How does a small helical protein hold on to a surface that is partly oily and partly charged? Exposed leucine, isoleucine, valine and methionine side chains invite hydrophobic cover, but the arginines and glutamates among them need polar partners or access to water. That is the problem posed by this helical site on a lysozyme inhibitor LprI family protein from Roseobacteraceae, possibly a single domain of it.

The target sequence: MDGITGRQSASPALETAQKSWEAFRDAHCDFVGATFGGGSGTGIAILSCRITLTRDRVEALMDHAG

The starting binder, a two-helix minibinder of 82 residues: VDPKNPPNNSLLLLILAYILRQIKQILQAIQQKNDDYFDDFDDDDLFSSTSAFRSIRSRLRSAFAEFLFSFRRDLDLLRFRL

Predicted structure:
């Protein structure tokens, strides 16, 4: 978006999108951990999920900066 | 608001701030699992000036790639121990 539309600023939309994405990240990775049935690898599975989603989100944010 | 900091850059600064936030959050989660993983990282360049935003983008990509590389190795070690 061209940022100067006179209708809506991109900054508040980004703030909302990031809050929603962080909530999704936490919930999705908790779900991934839950699929392990509480085994000893649950913590690693959750962390691996967060790493993957975080890398993807950083790339997406960088695309909007370019 | 400072005239040296034009409004057309505020979205870029916010994007970079959220990128830093995501990196900090994942580093905190890693440290909870493996205490000494990434204490040496220095990103003061991101806060020094708005005129450095081009340099910030390049430095963020490099720091993030190094972070993920080291973090993947550390995660593999944890899987081996568990």
């Amino acid at each position: 978006m061209d940022g100067i539309t006179g209708r809506q600023s991109a900054s508040p939309a980004l703030e909302t999108a990031q809050k929603s994405w962080e909530a999704f990240r936490d919930a999705h990775c908790d779900f991934v951990g839950a699929t392990f049935g509480g085994g000893s690898g649950t913590g690693i599975a959750i962390l691996s999920c967060r790493i993957t989603l975080t890398r993807d989100r950083v790339e997406a944010l960088m695309d909007h900066a370019g | 608001v400072d005239p040296k900091n034009p409004p057309n850059n505020s979205l870029l600064l916010l994007i970079l701030a959220y990128i830093l936030r995501q990196i900090k959050q994942i580093l905190q989660a890693i440290q909870q699992k493996n205490d000494d993983y990434f204490d040496d990282f220095d990103d003061d360049d991101l806060f020094s000036s708005t005129s450095a935003f081009r340099s910030i983008r390049s430095r963020l990509r490099s720091a993030f790639a190094e972070f993920l590389f080291s973090f993947r190795r550390d995660l593999d070690l944890l899987r081996f121990r568990l």

Every structure and effect here is a model's prediction, plausible but untested by experiment. Each design is made from the best one so far, the working design, and compared with it.

## Positions 26 and 79

Binder Ile26, in the first helix, lies against target Arg50, Ile51 and Thr54, while binder Arg79, in the second, meets Ile44. How do isoleucine 26 to proline and arginine 79 to aspartate look for binding? Poor: predicted binding deteriorates, and the start remains the working design. The model cannot place this binder reliably. Proline probably disrupts the helix, though the aspartate may contribute.

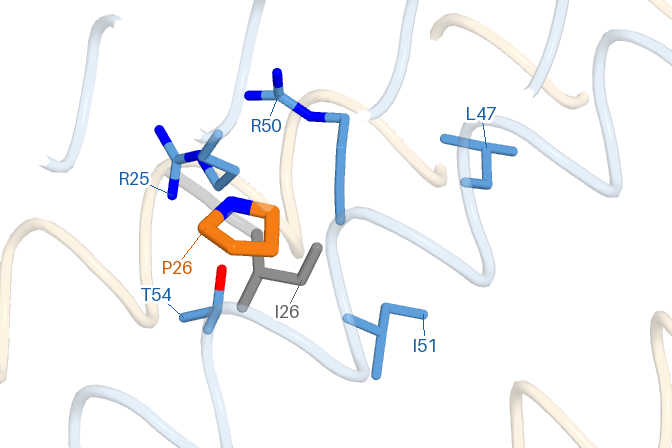
Isoleucine 26 to proline near target Arg50, Ile51 and Thr54, with the old side chain gray, the new one orange and target residues blue. In every panel, a dashed line is a polar contact in that particular model; the description keeps to bonds found in a majority of the models.

## Position 57

Binder Arg57 hydrogen-bonds to the backbone of target Ala65. Is arginine 57 to isoleucine a help, a hindrance or neither? A help, by prediction, and we carry it forward. The isoleucine only grazes target Leu47, while binder Arg81 takes over the bond to Ala65. Such different partners suggest that the second helix has repositioned, which may matter more than the isoleucine's own contact.

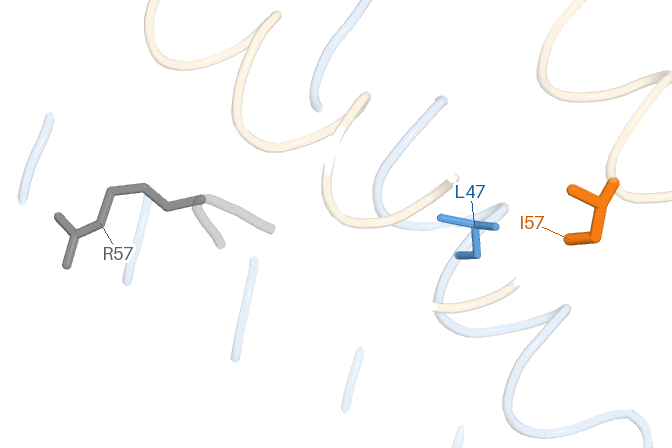
Arginine 57 to isoleucine near target Leu47, with the old binder laid onto the new pose.

## Position 78

Binder Leu78 now rests on target Met62 and Ala65. Should we expect leucine 78 to alanine to leave binding intact? We should expect a change for the worse, so the leucine stays. Alanine makes no lasting contact, and binder Arg81 loses its backbone bond. Leucine's reach probably helps seat this end of the helix.

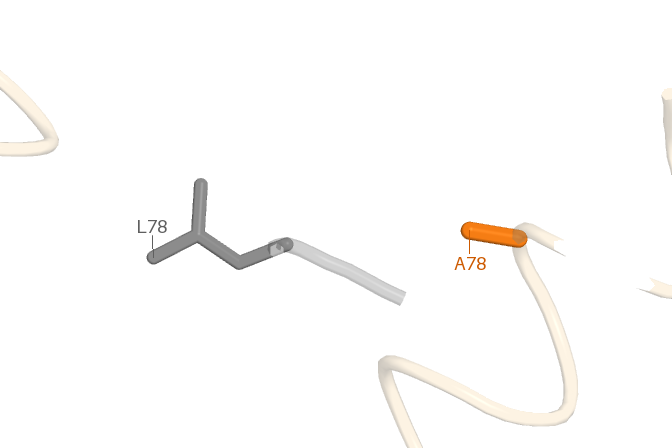
Leucine 78 to alanine, with the old binder laid onto the new pose and no target residue close enough to draw.

## Positions 11 and 25

Binder Leu11 touches target Ala10, and binder Gln25 hydrogen-bonds to target Arg25. What do leucine 11 to lysine and glutamine 25 to tyrosine do to the interaction? They loosen it greatly in the model, which finds no dependable placement, and we discard them. A charge at a nonpolar contact or a ring replacing a slim amide could each be responsible.

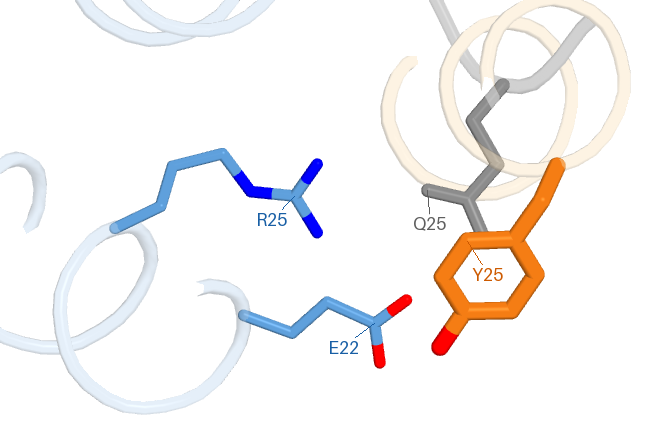
Glutamine 25 to tyrosine near target Glu22 and Arg25.

## Positions 11 and 64

Binder Leu11 still meets target Ala10, and binder Phe64 leans on target Arg55. What is the outlook for leucine 11 to threonine with phenylalanine 64 to leucine? Very poor: computed binding falls sharply, the pose is uncertain, and neither is kept. Both edits shrink a hydrophobic side chain, so lost cover is a plausible cause at either position.

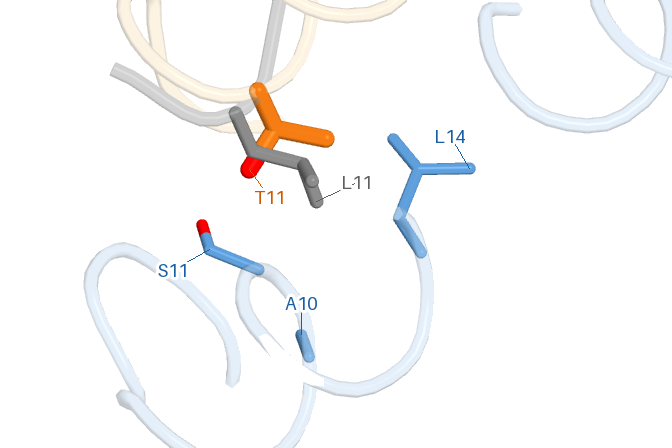
Leucine 11 to threonine near target Ala10, Ser11 and Leu14.

## Positions 18 and 53

Binder Tyr18 spans target Leu14, Glu15 and Gln18, and binder Phe53 touches Ile44. What is your verdict on tyrosine 18 to isoleucine with phenylalanine 53 to leucine? A predicted hindrance, so the working design stands. No trustworthy pose emerges. Tyrosine's broad ring and polar tip may suit that mixed patch better than isoleucine does, but this pair cannot isolate the cause.

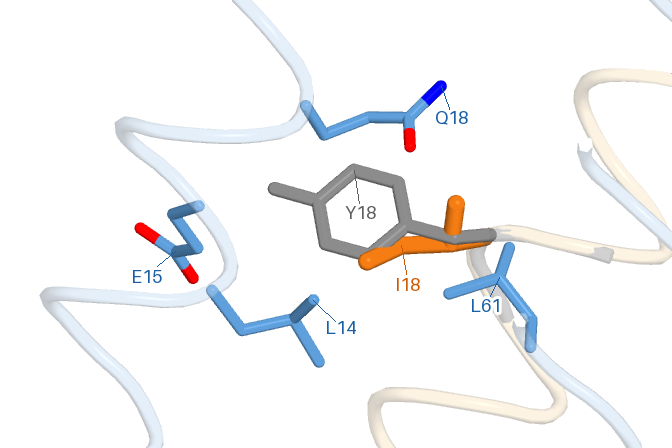
Tyrosine 18 to isoleucine near target Leu14, Glu15, Gln18 and Leu61.

## Positions 46 and 49

Neither binder Leu46, in the connecting loop, nor Ser49, early in the second helix, holds a contact with the target. Will leucine 46 to aspartate and serine 49 to arginine change binding? They change the prediction greatly for the better, and both join the working design. Asp46 still makes no stable contact, Arg49 brushes target Ser40, and binder Leu75 gains contact with Met62. These contacts hardly explain so large a gain; perhaps the charged residues steady the binder's own fold.

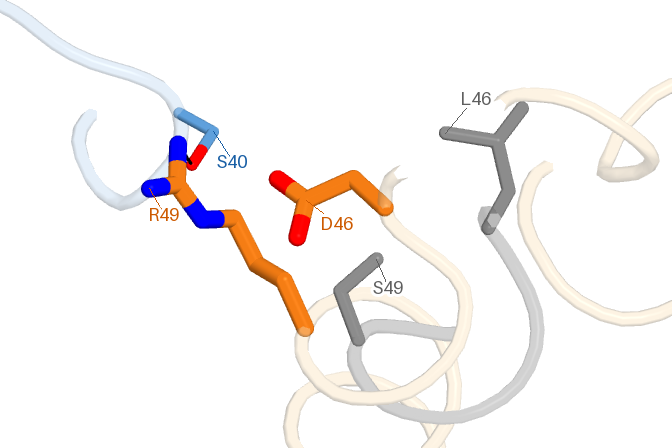
Serine 49 to arginine and leucine 46 to aspartate, with target Ser40.

## Positions 14 and 49

Binder Leu14 covers target Ser11, Leu14 and Glu15, while the new Arg49 skims Ser40. What happens with leucine 14 to asparagine and arginine 49 to glutamine? The modelled interaction loosens markedly, and we drop both. Asn14 hydrogen-bonds to Ser11, but Gln49 loses touch, and binder Gln25 and Arg81 lose their hydrogen bonds. Binder Gln22 also trades contact with target Trp21 for Thr54. One new polar bond may be poor payment for uncovering the target's leucine.

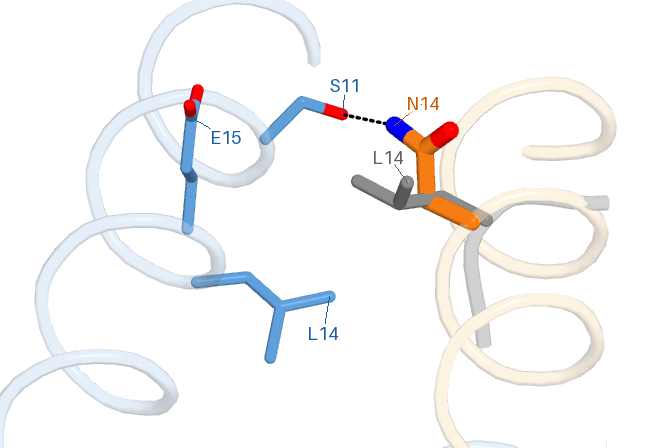
Leucine 14 to asparagine near target Ser11, Leu14 and Glu15.

## Positions 60 and 78

Binder Leu60 sits against target Ile51, and Leu78 against Met62 and Ala65. How do leucine 60 to lysine and leucine 78 to methionine look? Very poor: predicted binding deteriorates steeply, and both leucines stay. Lys60 keeps Ile51 and hydrogen-bonds to target Ser48 and Thr52, but Met78 retains only Ala65. As with alanine at 78, binder Arg81 loses its bond, hinting that leucine's shape matters there. Placing a charge beside Ile51 may also be costly.

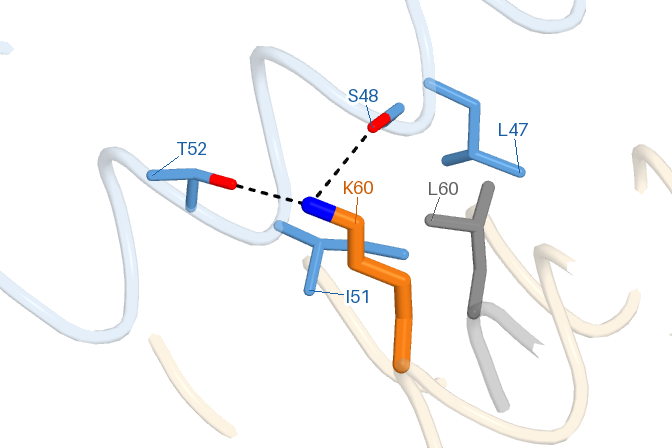
Leucine 60 to lysine near target Leu47, Ser48, Ile51 and Thr52.

## Positions 67 and 81

Binder Phe67 lies across target Arg55, Val58 and Glu59, and Arg81 bonds to the Ala65 backbone. Do phenylalanine 67 to tyrosine and arginine 81 to glutamine help or hinder? They are predicted to hinder severely, and are set aside. Tyr67 meets the same residues only lightly, Gln81 disengages, and binder Phe53 and Asp74 lose contacts too. The added hydroxyl may unseat the ring, or glutamine may be too short to reach the backbone.

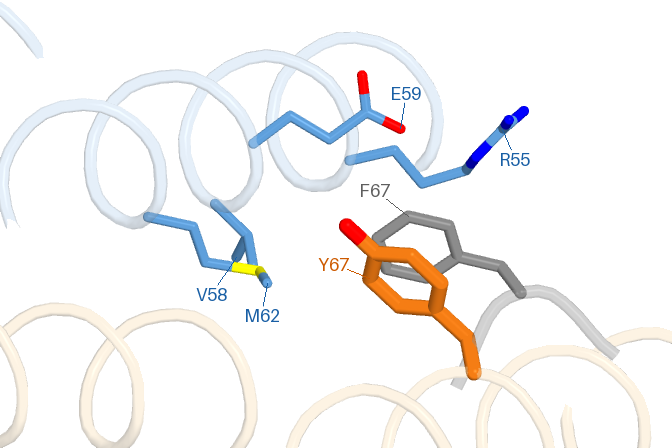
Phenylalanine 67 to tyrosine near target Arg55, Val58, Glu59 and Met62.

## Positions 19 and 25

Binder Ile19 nestles among target Val58, Leu61 and Met62, and Gln25 bonds to Arg25. Should binding survive isoleucine 19 to alanine and glutamine 25 to asparagine intact? Expect it to become much worse; the working design is unchanged. Ala19 scarcely reaches the hydrophobic trio, Asn25 loses the bond, and binder Asp74 and Leu75 leave Met62. Binder Ile23 picks up Val58, but both replacements seem too short for their jobs.

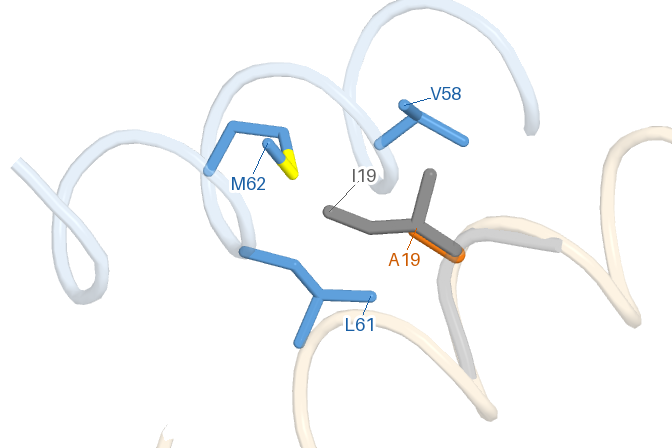
Isoleucine 19 to alanine near target Val58, Leu61 and Met62.

## Positions 11 and 29

Binder Leu11 contacts target Ala10, while Ala29 just reaches Leu47. What do leucine 11 to glutamate and alanine 29 to leucine do? They greatly weaken the computed interaction, leaving no credible pose, and are not retained. Lysine, threonine and glutamate at 11 have all accompanied large losses, suggesting a need for a nonpolar residue, although each came with another edit. Here Leu29 might also crowd the interface.

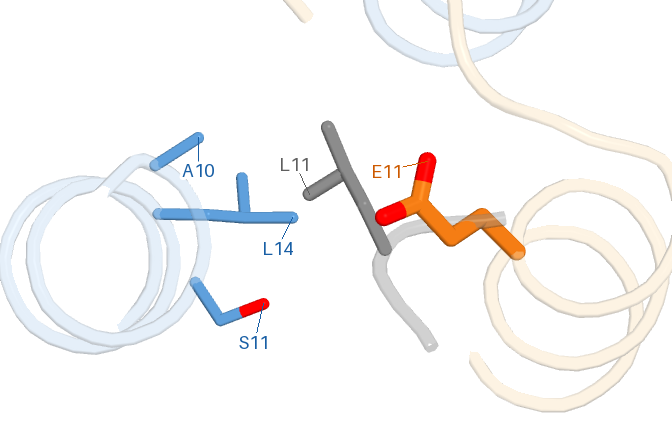
Leucine 11 to glutamate near target Ala10, Ser11 and Leu14, with the variant laid onto the earlier design's pose.

## Positions 53 and 74

Binder Phe53 now touches target Ser40, Gly41 and Ile44, and Asp74 lies against Met62. How promising are phenylalanine 53 to leucine and aspartate 74 to lysine? Promising indeed: predicted binding improves, and both enter the working design. Leu53 keeps only Ser40, while Lys74 retains Met62 and forms a salt bridge with target Glu59. Reversing the charge near that glutamate is the likelier benefit, though it is not isolated. Leucine at 53 is tolerated here, which turns suspicion for the earlier loss toward the Tyr18 edit.

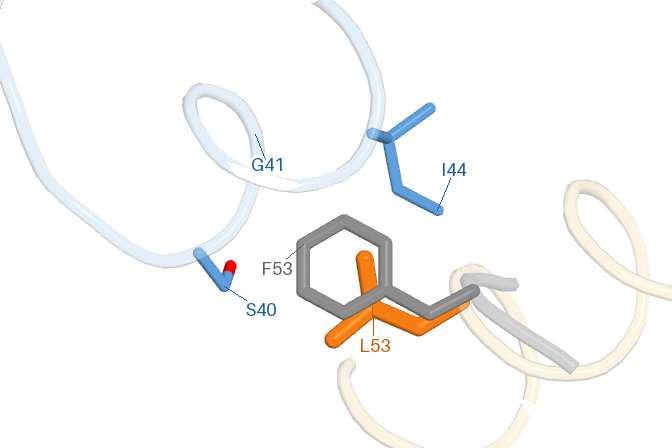
Phenylalanine 53 to leucine near target Ser40, Gly41 and Ile44.

## Positions 22 and 33

Binder Gln22 rests on target Trp21 and hydrogen-bonds to Glu22 and Arg25, while binder Lys33 lies over Gly43 and Leu47. Are glutamine 22 to glutamate and lysine 33 to tryptophan a help or a hindrance? A major hindrance in the model, so we keep neither. The new glutamate pairs with target Arg25 and bonds to Gln18, but sits near the target's own Glu22, where repulsion may offset the gain. Trp33 adds target Ile44 as binder Tyr37 loses it, suggesting displacement.

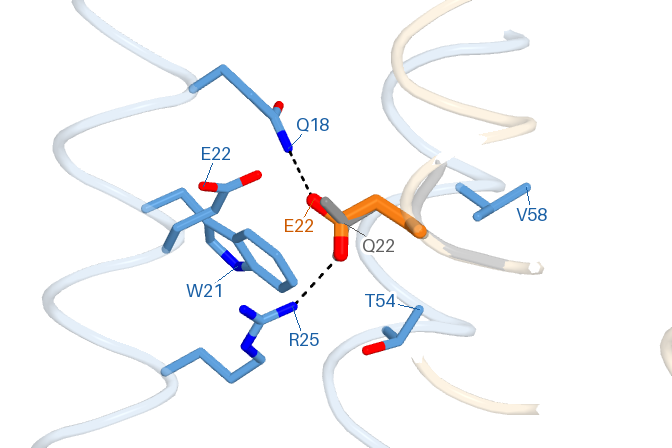
Glutamine 22 to glutamate near target Gln18, Trp21, Glu22 and Arg25.

## Positions 12 and 75

Binder Leu12 meets target Ala65, and Leu75 now only skims Met62. Would you expect leucine 12 to threonine and leucine 75 to valine to alter binding? They alter the prediction sharply for the worse, and the leucines remain. Val75 does settle against Met62, but Thr12 hardly reaches Ala65. Binder Phe71 and Lys74 lose target Glu59, and Arg81 loses its bond. These beta-branched replacements favor helices less than leucine, which may explain the wider disturbance.

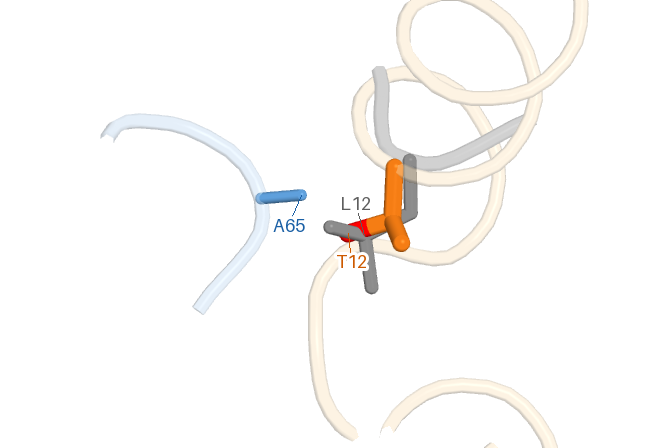
Leucine 12 to threonine near target Ala65.

## Positions 21 and 30

Binder Arg21 forms a salt bridge with target Glu22, and Ile30 covers Leu47 and Ile51. What becomes of the interaction with arginine 21 to lysine and isoleucine 30 to histidine? It is predicted to loosen drastically, with no reliable arrangement, and we reject both. Lysine preserves the charge but not arginine's forked hydrogen-bonding tip, while histidine brings polarity to an oily patch. Either could be the cause.

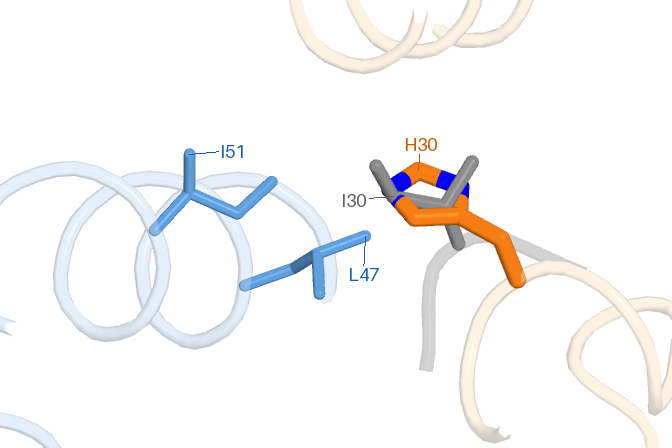
Isoleucine 30 to histidine near target Leu47 and Ile51.

## Position 75

Binder Leu75 makes only glancing contact with target Met62. How does leucine 75 to aspartate look on its own? Very poor: modelled binding deteriorates badly, the placement becomes uncertain, and leucine stays. So light a contact does not explain the loss. Aspartate may destabilize the helix or put a charge in nonpolar surroundings.

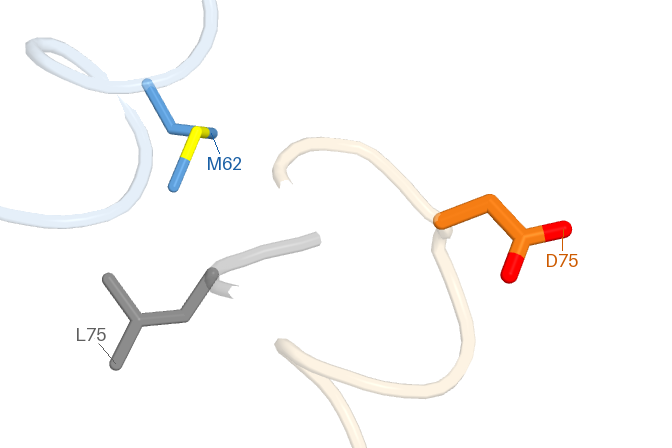
Leucine 75 to aspartate near target Met62, with the variant laid onto the earlier design's pose.

## Position 22

Recall that binder Gln22 touches target Trp21 and bonds to Glu22 and Arg25. What is the verdict on glutamine 22 to tyrosine? A large predicted hindrance, so it goes no further. Tyrosine bonds to target Gln18 and Glu22 and reaches Trp21, Thr54, Val58 and Leu61, but gives up Arg25. Binder Tyr18, Ile26 and Ile30 each lose a partner as other contacts form. The ring seems to shift the helix, so touching more need not mean fitting better.

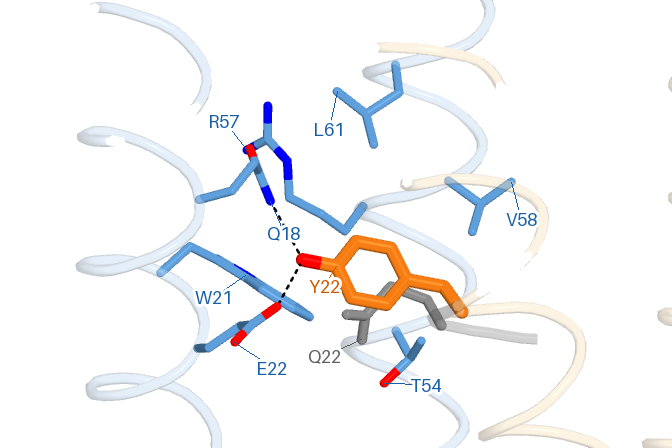
Glutamine 22 to tyrosine near target Gln18, Trp21, Glu22, Thr54, Val58 and Leu61.

## Positions 7 and 19

Binder Pro7, in the opening loop, brushes target His64 and Ala65, and Ile19 sits among Val58, Leu61 and Met62. Should proline 7 to arginine and isoleucine 19 to leucine leave binding intact? Expect a large change for the worse, with no settled pose; neither is adopted. The patch may need isoleucine's particular branching, or the loop may need proline's rigidity.

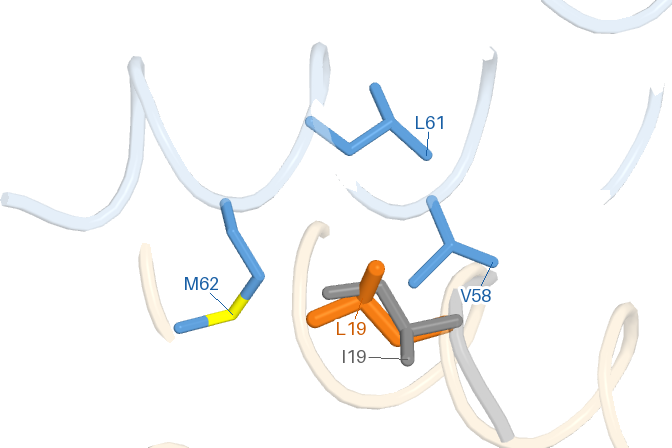
Isoleucine 19 to leucine near target Val58, Leu61 and Met62.

## What the target asks for

The best design carries arginine 57 to isoleucine, leucine 46 to aspartate, serine 49 to arginine, phenylalanine 53 to leucine and aspartate 74 to lysine. Its predicted binding is far better than the start's, and its interface is modelled with confidence.

Its sequence: VDPKNPPNNSLLLLILAYILRQIKQILQAIQQKNDDYFDDFDDDDDFSRTSALRSIISRLRSAFAEFLFSFRRKLDLLRFRL

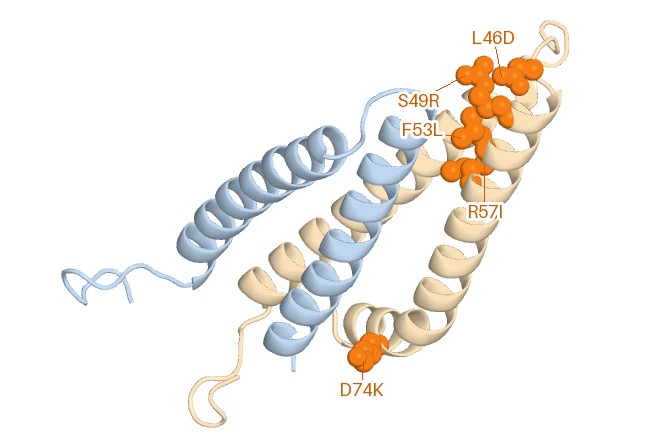
The final complex, with the target pale blue, the binder pale orange and side chains that differ from the start as orange spheres.

On the binder's first helix, the predictions favor continuous hydrophobic cover: leucines at 11, 12 and 14, Tyr18 over target Leu14, Ile15 and Ile19 around target Leu61, and Ile26 and Ile30 around target Ile51. Beside these they favor Arg21 opposite target Glu22, and neutral glutamines at 22 and 25 bonding to target Arg25.

On the second helix, they favor nonpolar residues at 57, 60 and 75, phenylalanines at 64, 67 and 71 along target Arg55 to Met62, and Leu78 over Met62 and Ala65. Long basic side chains suit 74, facing target Glu59, and 81, reaching the Ala65 backbone. Around the binder's connecting loop, Asp46 and Arg49 are favored together despite little direct contact.

Many of these preferences rest on paired edits and remain tentative. Overall, the predictions argue against shortening hydrophobic contacts or making them polar, putting proline within a helix, and placing an acid or a bulky ring at binder position 22.